# Tuning a nanobody against a Geodermatophilus anti-anti-sigma factor

The target, an anti-anti-sigma factor from Geodermatophilus: MTRSPVPPHPPGAVWLEPGNGGVVLHLRGEVDAATVARWEQDRPSTGTDGTAQGVVVAVDASAAAFLNSTGVALLVRETDAHRRAGGRPELRNPSRAVLQVLRLTGMAGLFDVVTD

The starting binder, a 126-residue nanobody: EVQLQASGGGLVQAGGSLRLSCAASGRKTRLAFMAWFRQAPGKEREFVTAIDLLFDETSYTDSVKGRFTISRDNAKNTVYLEMNSLKPEDTAVYYCATTTNLNIIDTRAISAYDYWGQGTQVTVSS

Structure prediction before any mutation:
């Protein structure tokens, strides 16, 4: 069975997984307006500062290739409850491209950037 | 609160080599960038090189490319500037600088750096 050529852009995804002290927001591929819109459609529209599964304490960006401004807004919004409670959300293993977008938008300082 | 100690300067003949060191200390040790600037007599301080401490990506001013190399040790608190094929126009006081600010866009600008070392004199004789 032959493999198809790799597409020009990886598919984007956002999801939550349980973590220590809250939940972890996971990113994959290109997190743009289309990716955010699909994630918004699959969630309750309660307008809460947290998720139904708990407070987002970290973002795992290890599989994210890119964020646009809509993706940045998602990250800031979803981690805001933790920040308001006096915490500092972790941003885990961001690519150079992801960190550059956060720097350009002035939002990188809202996270504790960690790498392993 | 970050303190920088620059060392390794001296007098060297044209074509020679020197290695500068910049050691960082202080309670806040998460640094975003470290850079070297230099100031020749009667001139403004100018960018030489920088390293992104998260991704180990380096940049150099054109006049030193291929001759100078910035690097850091595994402990991440000391950076080095290996200077080879030195020319009289490299004569200057060399300053290391750093910032904890992840929002920096232009890493070549003096205003990007919050903490500065005292400088170390490099003199290249012809």
């Amino acid at each position: 069975m032959t493999r198809s050529p790799v597409p020009p852009h990886p598919p984007g995804a956002v999801w939550l997984e349980p973590g220590n002290g809250g939940v972890v927001l996971h990113l994959r591929g290109e997190v743009d307006a289309a990716t955010v819109a699909r994630w918004e459609q699959d969630r309750p529209s309660t307008g809460t500062d947290g998720t139904a599964q708990g407070v987002v304490v970290a973002v795992d960006a290890s599989a994210a290739a890119f964020l646009n401004s809509t993706g940045v807004a998602l990250l800031v919004r979803e981690t805001d409850a933790h920040r308001r409670a006096g915490g500092r959300p972790e941003l885990r293993n961001p690519s150079r491209a992801v960190l550059q977008v956060l720097r350009l938008t002035g939002m990188a300082g809202l996270f504790d950037v960690v790498t392993d | 609160e970050v303190q920088l100690q620059a060392s390794g300067g001296g007098l060297v003949q044209a074509g020679g080599s020197l290695r500068l060191s910049c050691a960082a200390s202080g309670r806040k040790t998460r640094l975003a960038f470290m850079a070297w600037f230099r100031q020749a007599p009667g001139k403004e301080r100018e960018f030489v090189t920088a390293i992104d401490l998260l991704f180990d990506e380096t940049s150099y001013t054109d006049s030193v490319k291929g001759r100078f190399t910035i690097s850091r040790d595994n402990a991440k608190n000391t950076v080095y500037l290996e200077m080879n094929s030195l020319k009289p126009e490299d004569t200057a006081v060399y300053y290391c600088a750093t910032t904890t600010n992840l929002n920096i866009i232009d890493t070549r600008a003096i205003s990007a750096y919050d903490y500065w070392g005292q400088g170390t004199q490099v003199t290249v004789s012809s």

The site lies toward the target's C-terminus. It includes helical residues such as R96, L99, R103, L104 and A108, loop residues such as R88, P94 and G106, and the strand residues D112 and V113. Numbering runs sequentially along each chain and follows no antibody scheme.

All structures and binding effects here are predicted by computation, and none is measured. Each step is made on the reference, meaning the best design so far, and compared with it. The first reference is the starting nanobody, which cannot be placed on the target with confidence.

## CDR2 positions 54 and 55

Step 1, F55H in CDR2, is computed to be unfavorable. Histidine offers a smaller, polar ring in place of phenylalanine. Neither version has a reliable binding geometry, so no contact can be blamed.

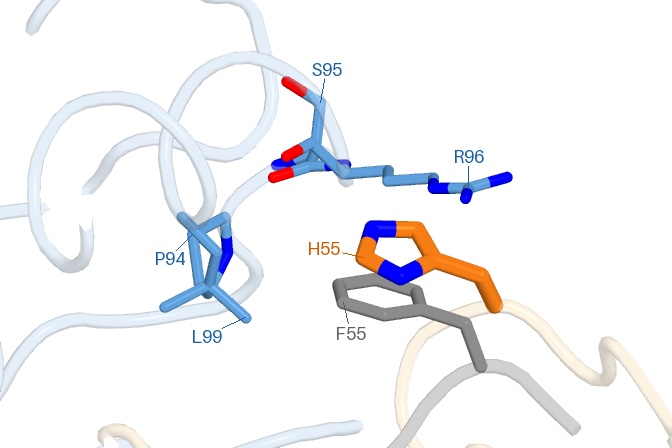
F55H near target P94, S95, R96 and L99, with the old side chain gray, the new one orange and target residues blue. The close-ups each come from a single predicted structure, whose polar contacts are dashed; only those that persist from model to model count as bonds in the text.

Step 2 tries L54I, which is computed to be neutral. The side chain keeps its size and hydrophobicity while its branch moves closer to the backbone. Placement remains uncertain, and the reference keeps leucine.

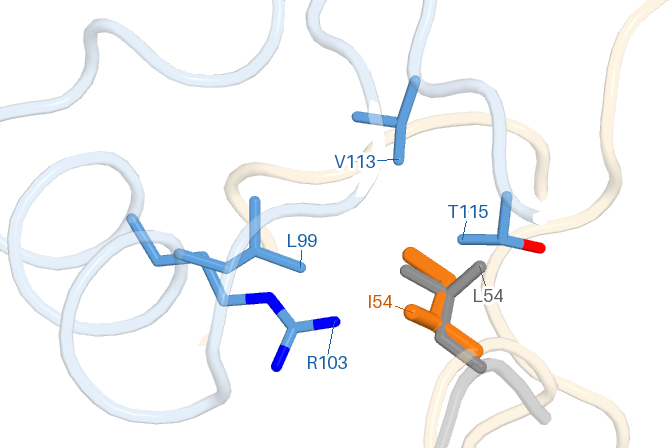
L54I with target L99, R103, V113 and T115.

## CDR3 and the neighboring loops

In step 3, N103W in CDR3 is computed to be unfavorable. A small hydrogen-bonding amide becomes a bulky indole, and the complex is still poorly defined.

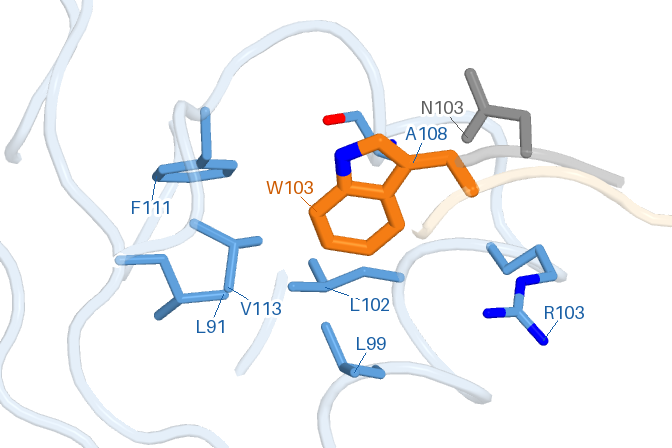
N103W among target residues including L99, R103, A108 and F111.

Step 4 makes N103M, and the computed effect is unfavorable. Methionine is slimmer and more flexible than tryptophan, but it yields no dependable pose either. Both replacements remove the amide, which may be what they cost.

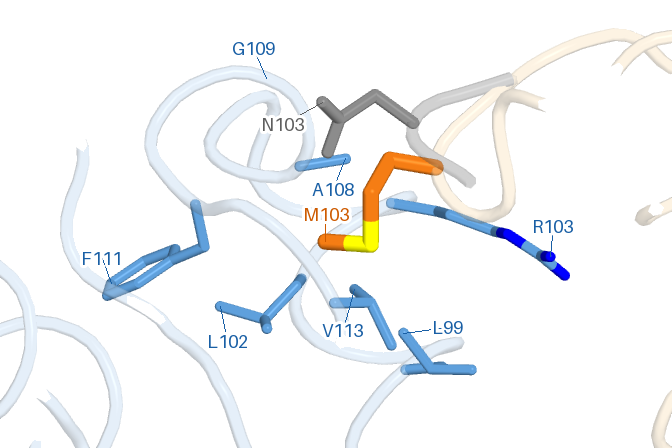
N103M near target L99, R103, A108 and V113, with the old binder laid onto the new pose.

Step 5 combines F55Y and E57D in CDR2 with L102Y and I104L in CDR3. The set is computed to be unfavorable. It adds hydroxyl-bearing rings, shortens an acid and shifts a branch, but without a trustworthy pose their effects cannot be separated.

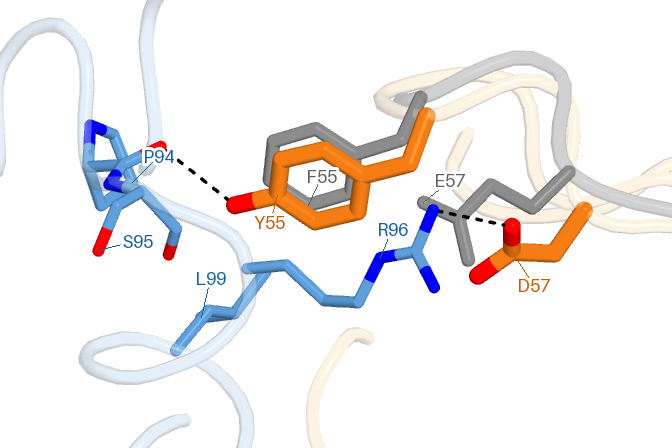
F55Y and E57D beside target P94, S95, R96 and L99.

For step 6, L102W is computed to be unfavorable. The much larger side chain brings the nanobody no closer to a defined position.

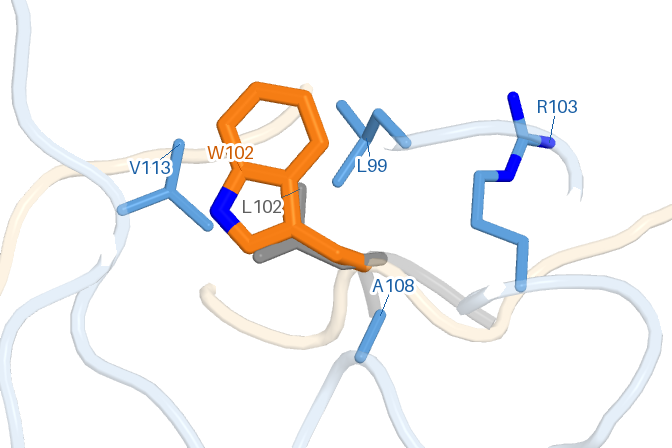
L102W with target L99, R103, A108 and V113.

Step 7 is L102I, also computed to be unfavorable. Isoleucine matches leucine in volume, so bulk alone cannot explain this position. Shape may matter, though the model is too uncertain to show how.

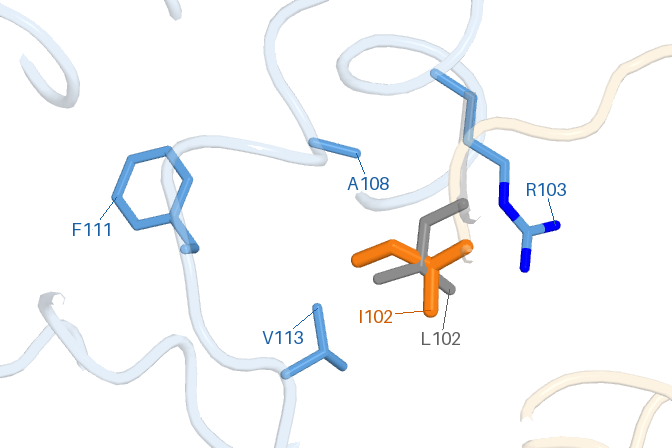
L102I with target R103, A108, F111 and V113.

Step 8 tests L102Y alone, and it is computed to be unfavorable. There are again no reliable contacts to read, but leucine now outperforms both aromatics and its own isomer.

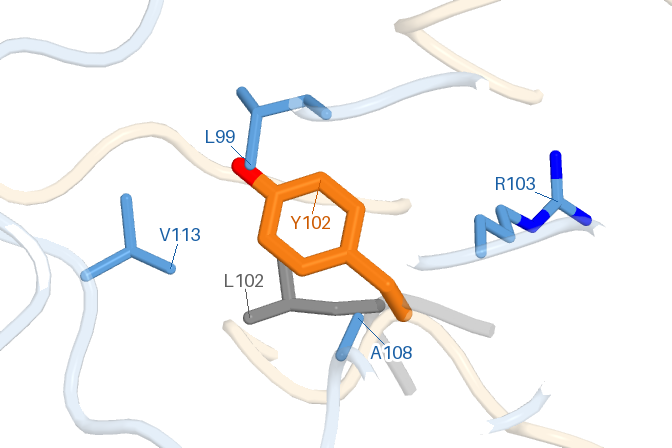
L102Y next to target L99, R103, A108 and V113.

## Across all three loops

Step 9 brings together F33Y in CDR1, E57Y in CDR2, and N103E and I105Y in CDR3, a combination computed to be unfavorable. It introduces tyrosines and moves a negative charge between loops without settling the pose. The starting sequence remains the reference.

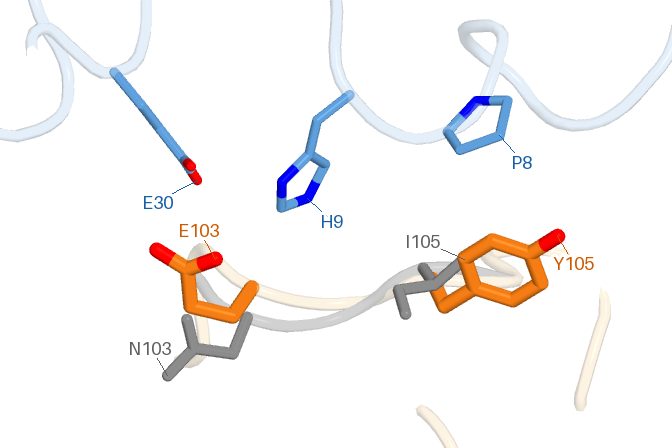
N103E and I105Y near target P8, H9 and E30, with the old binder laid onto the new pose.

Step 10 pairs K28T in CDR1 and A109P in CDR3 with F55H and E57D in CDR2. Together they are computed to be favorable, and all four carry into the new reference.

The nanobody now has a readable interface. Its H55 hydrogen-bonds to the backbone of target P94, which a phenylalanine ring could not do. H55 also rests against target R96 and L99, and its backbone hydrogen-bonds to R96. Binder D57 lies against that same arginine and forms a salt bridge with it. T28 and P109 make no consistent contact with the target.

It is tempting to credit the CDR2 pair, but F55H was unfavorable alone, and E57D was part of an unfavorable set in step 5. The gain appears to depend on the combination, and indirect effects from T28 or P109 are possible.

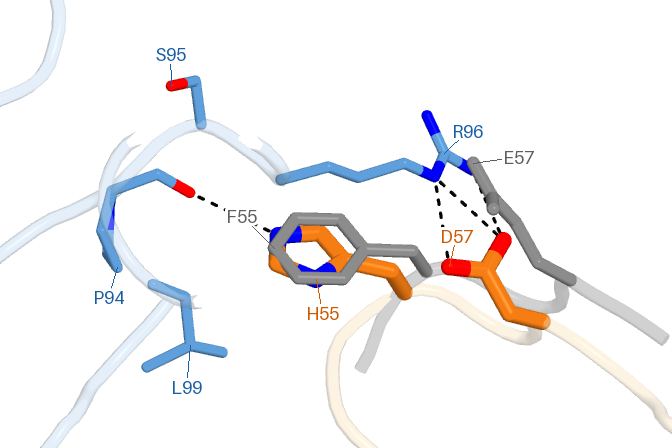
F55H and E57D with target P94, S95, R96 and L99.

Step 11 applies F33Y, L54I, L102I and N103I, and is computed to be strongly unfavorable. The pose becomes unreliable again. In the reference, binder F33 leans on target R103 and binder L54 touches target V113. Binder L102 meets target A108 and V113 while hydrogen-bonding to target R103 through its backbone. Binder N103 sits against target G106 and hydrogen-bonds to the backbone of target A108.

An isoleucine side chain cannot make that last bond, which fits the earlier results at binder position 103. L102I was also unfavorable alone. Both are plausible causes, but this step isolates neither.

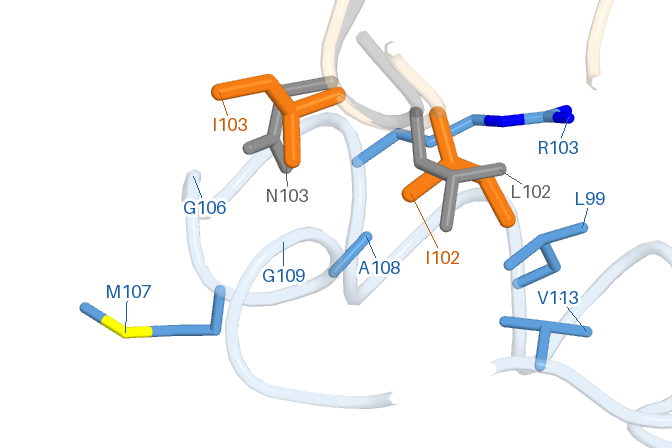
L102I and N103I near target R103, G106, A108 and V113.

## CDR3 position 107 and CDR2 position 54

In step 12, T107P is computed to be favorable and joins the reference. Neither threonine nor proline holds a contact with the target. The additions come earlier in CDR3: binder N103 gains a hydrogen bond to the backbone of target G106, and the backbone of binder I104 gains one to target R103. Proline restricts backbone rotation, so it may help hold the loop in a shape that presents these groups.

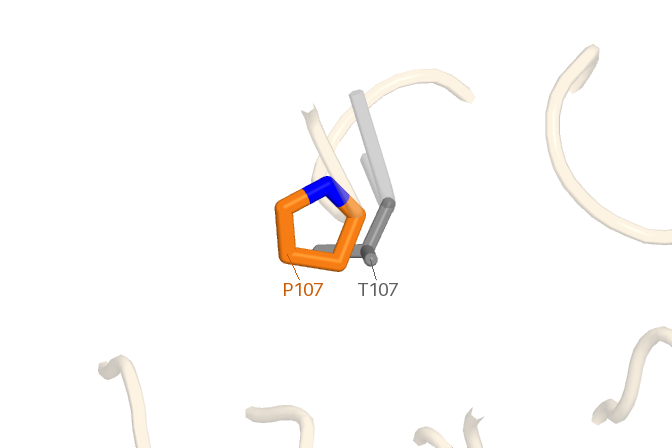
T107P, with no target residue close enough to be drawn.

Step 13 returns to L54I, and the computed effect is strongly favorable. Isoleucine is carried forward. Both side chains nestle against target L99 and V113, a hydrophobic patch that suits either, so the contacts do not explain the size of the gain.

The same change was neutral in step 2 and belonged to a strongly unfavorable set in step 11. One reading is that isoleucine's shape helps only when the surrounding interface is already in place.

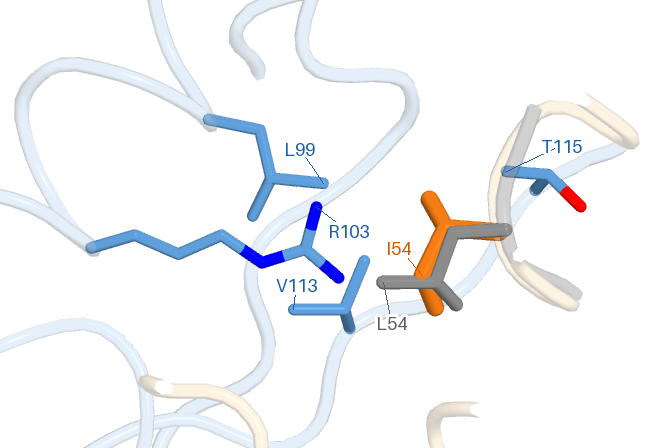
L54I alongside target L99, R103, V113 and T115.

## The loops facing target R96 and R103

Step 14 makes H55L and D56G in CDR2, plus I104V and R108S in CDR3. The group is computed to be unfavorable. Leucine still touches target R96 and L99, but the hydrogen bonds from position 55 to target P94 and R96 disappear. Binder D57 also stops lying against R96.

Binder V104 keeps the backbone bond to target R103, and binder positions 56 and 108 have no lasting contact in either version. The loss of polar contacts around R96 is the likeliest explanation, although H55L is not tested alone.

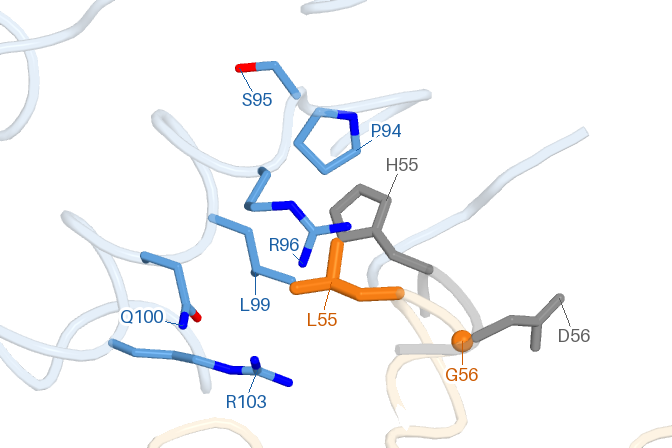
H55L and D56G near target P94, R96, L99 and R103.

Step 15 combines D52G, D57Y, L102G and I105V, and is computed to be strongly unfavorable. The variant can no longer be placed reliably. It removes the acids behind two salt bridges, binder D52 with target R103 and binder D57 with target R96. It also deletes the binder L102 side chain that touches target A108, and shortens binder I105, which lies against target R103 and L104. Any of these losses could contribute.

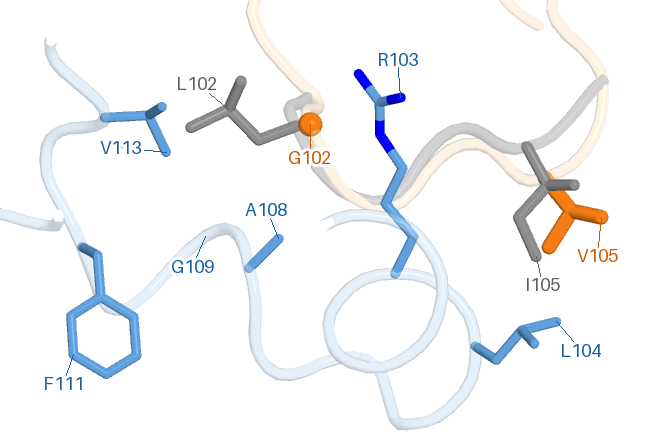
I105V and L102G near target R103, L104, A108 and V113, with the variant laid onto the earlier design's pose.

Step 16, I104W, is computed to be unfavorable. The backbone hydrogen bond to target R103 survives, but binder F33 loses its contact with that arginine. The indole gains no contact of its own, and its bulk may disturb the neighboring loops.

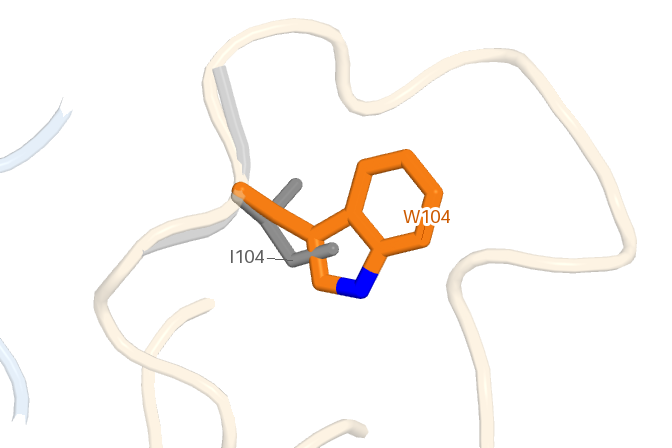
I104W, with no target residue near enough to be shown.

## The whole interface

The best design is the reference from step 13, carrying K28T, L54I, F55H, E57D, T107P and A109P. It is computed to be far more favorable than the start, and its interface is predicted with confidence.

Its sequence: EVQLQASGGGLVQAGGSLRLSCAASGRTTRLAFMAWFRQAPGKEREFVTAIDLIHDDTSYTDSVKGRFTISRDNAKNTVYLEMNSLKPEDTAVYYCATTTNLNIIDPRPISAYDYWGQGTQVTVSS

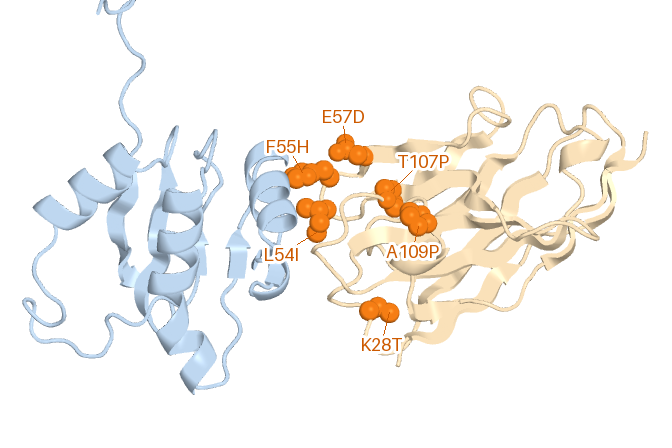
The final complex, with the target pale blue, the binder pale orange and side chains that differ from the start as orange spheres.

## What this target wants

The predictions favor surrounding two target arginines. Target R103 takes a salt bridge from binder D52, nonpolar contact from F33 and I105, and backbone hydrogen bonds from L102 and I104. Target R96 pairs with an acid at binder position 57 and with H55, which also reaches the backbone of target P94.

The modelled hydrophobic surface suits medium aliphatic side chains: binder I54 against target L99 and V113, binder L102 against target A108, and binder I105 against target L104. Binder position 103 favors asparagine, which in the final model hydrogen-bonds to the backbones of target G106, A108 and G109. Behind these contacts, proline is favored at binder position 107.

At the edge, binder R30 forms a salt bridge with target D112 but also lies against the like-charged target R88. No step tests that trade-off.

The predictions argue against aromatics or isoleucine at binder position 102, hydrophobic replacements at 103 and tryptophan at 104. Less directly, they argue against removing the acids at 52 and 57 or the polar ring at 55. They also favor retesting conservative changes once a pose is established, since L54I shows its predicted benefit only then.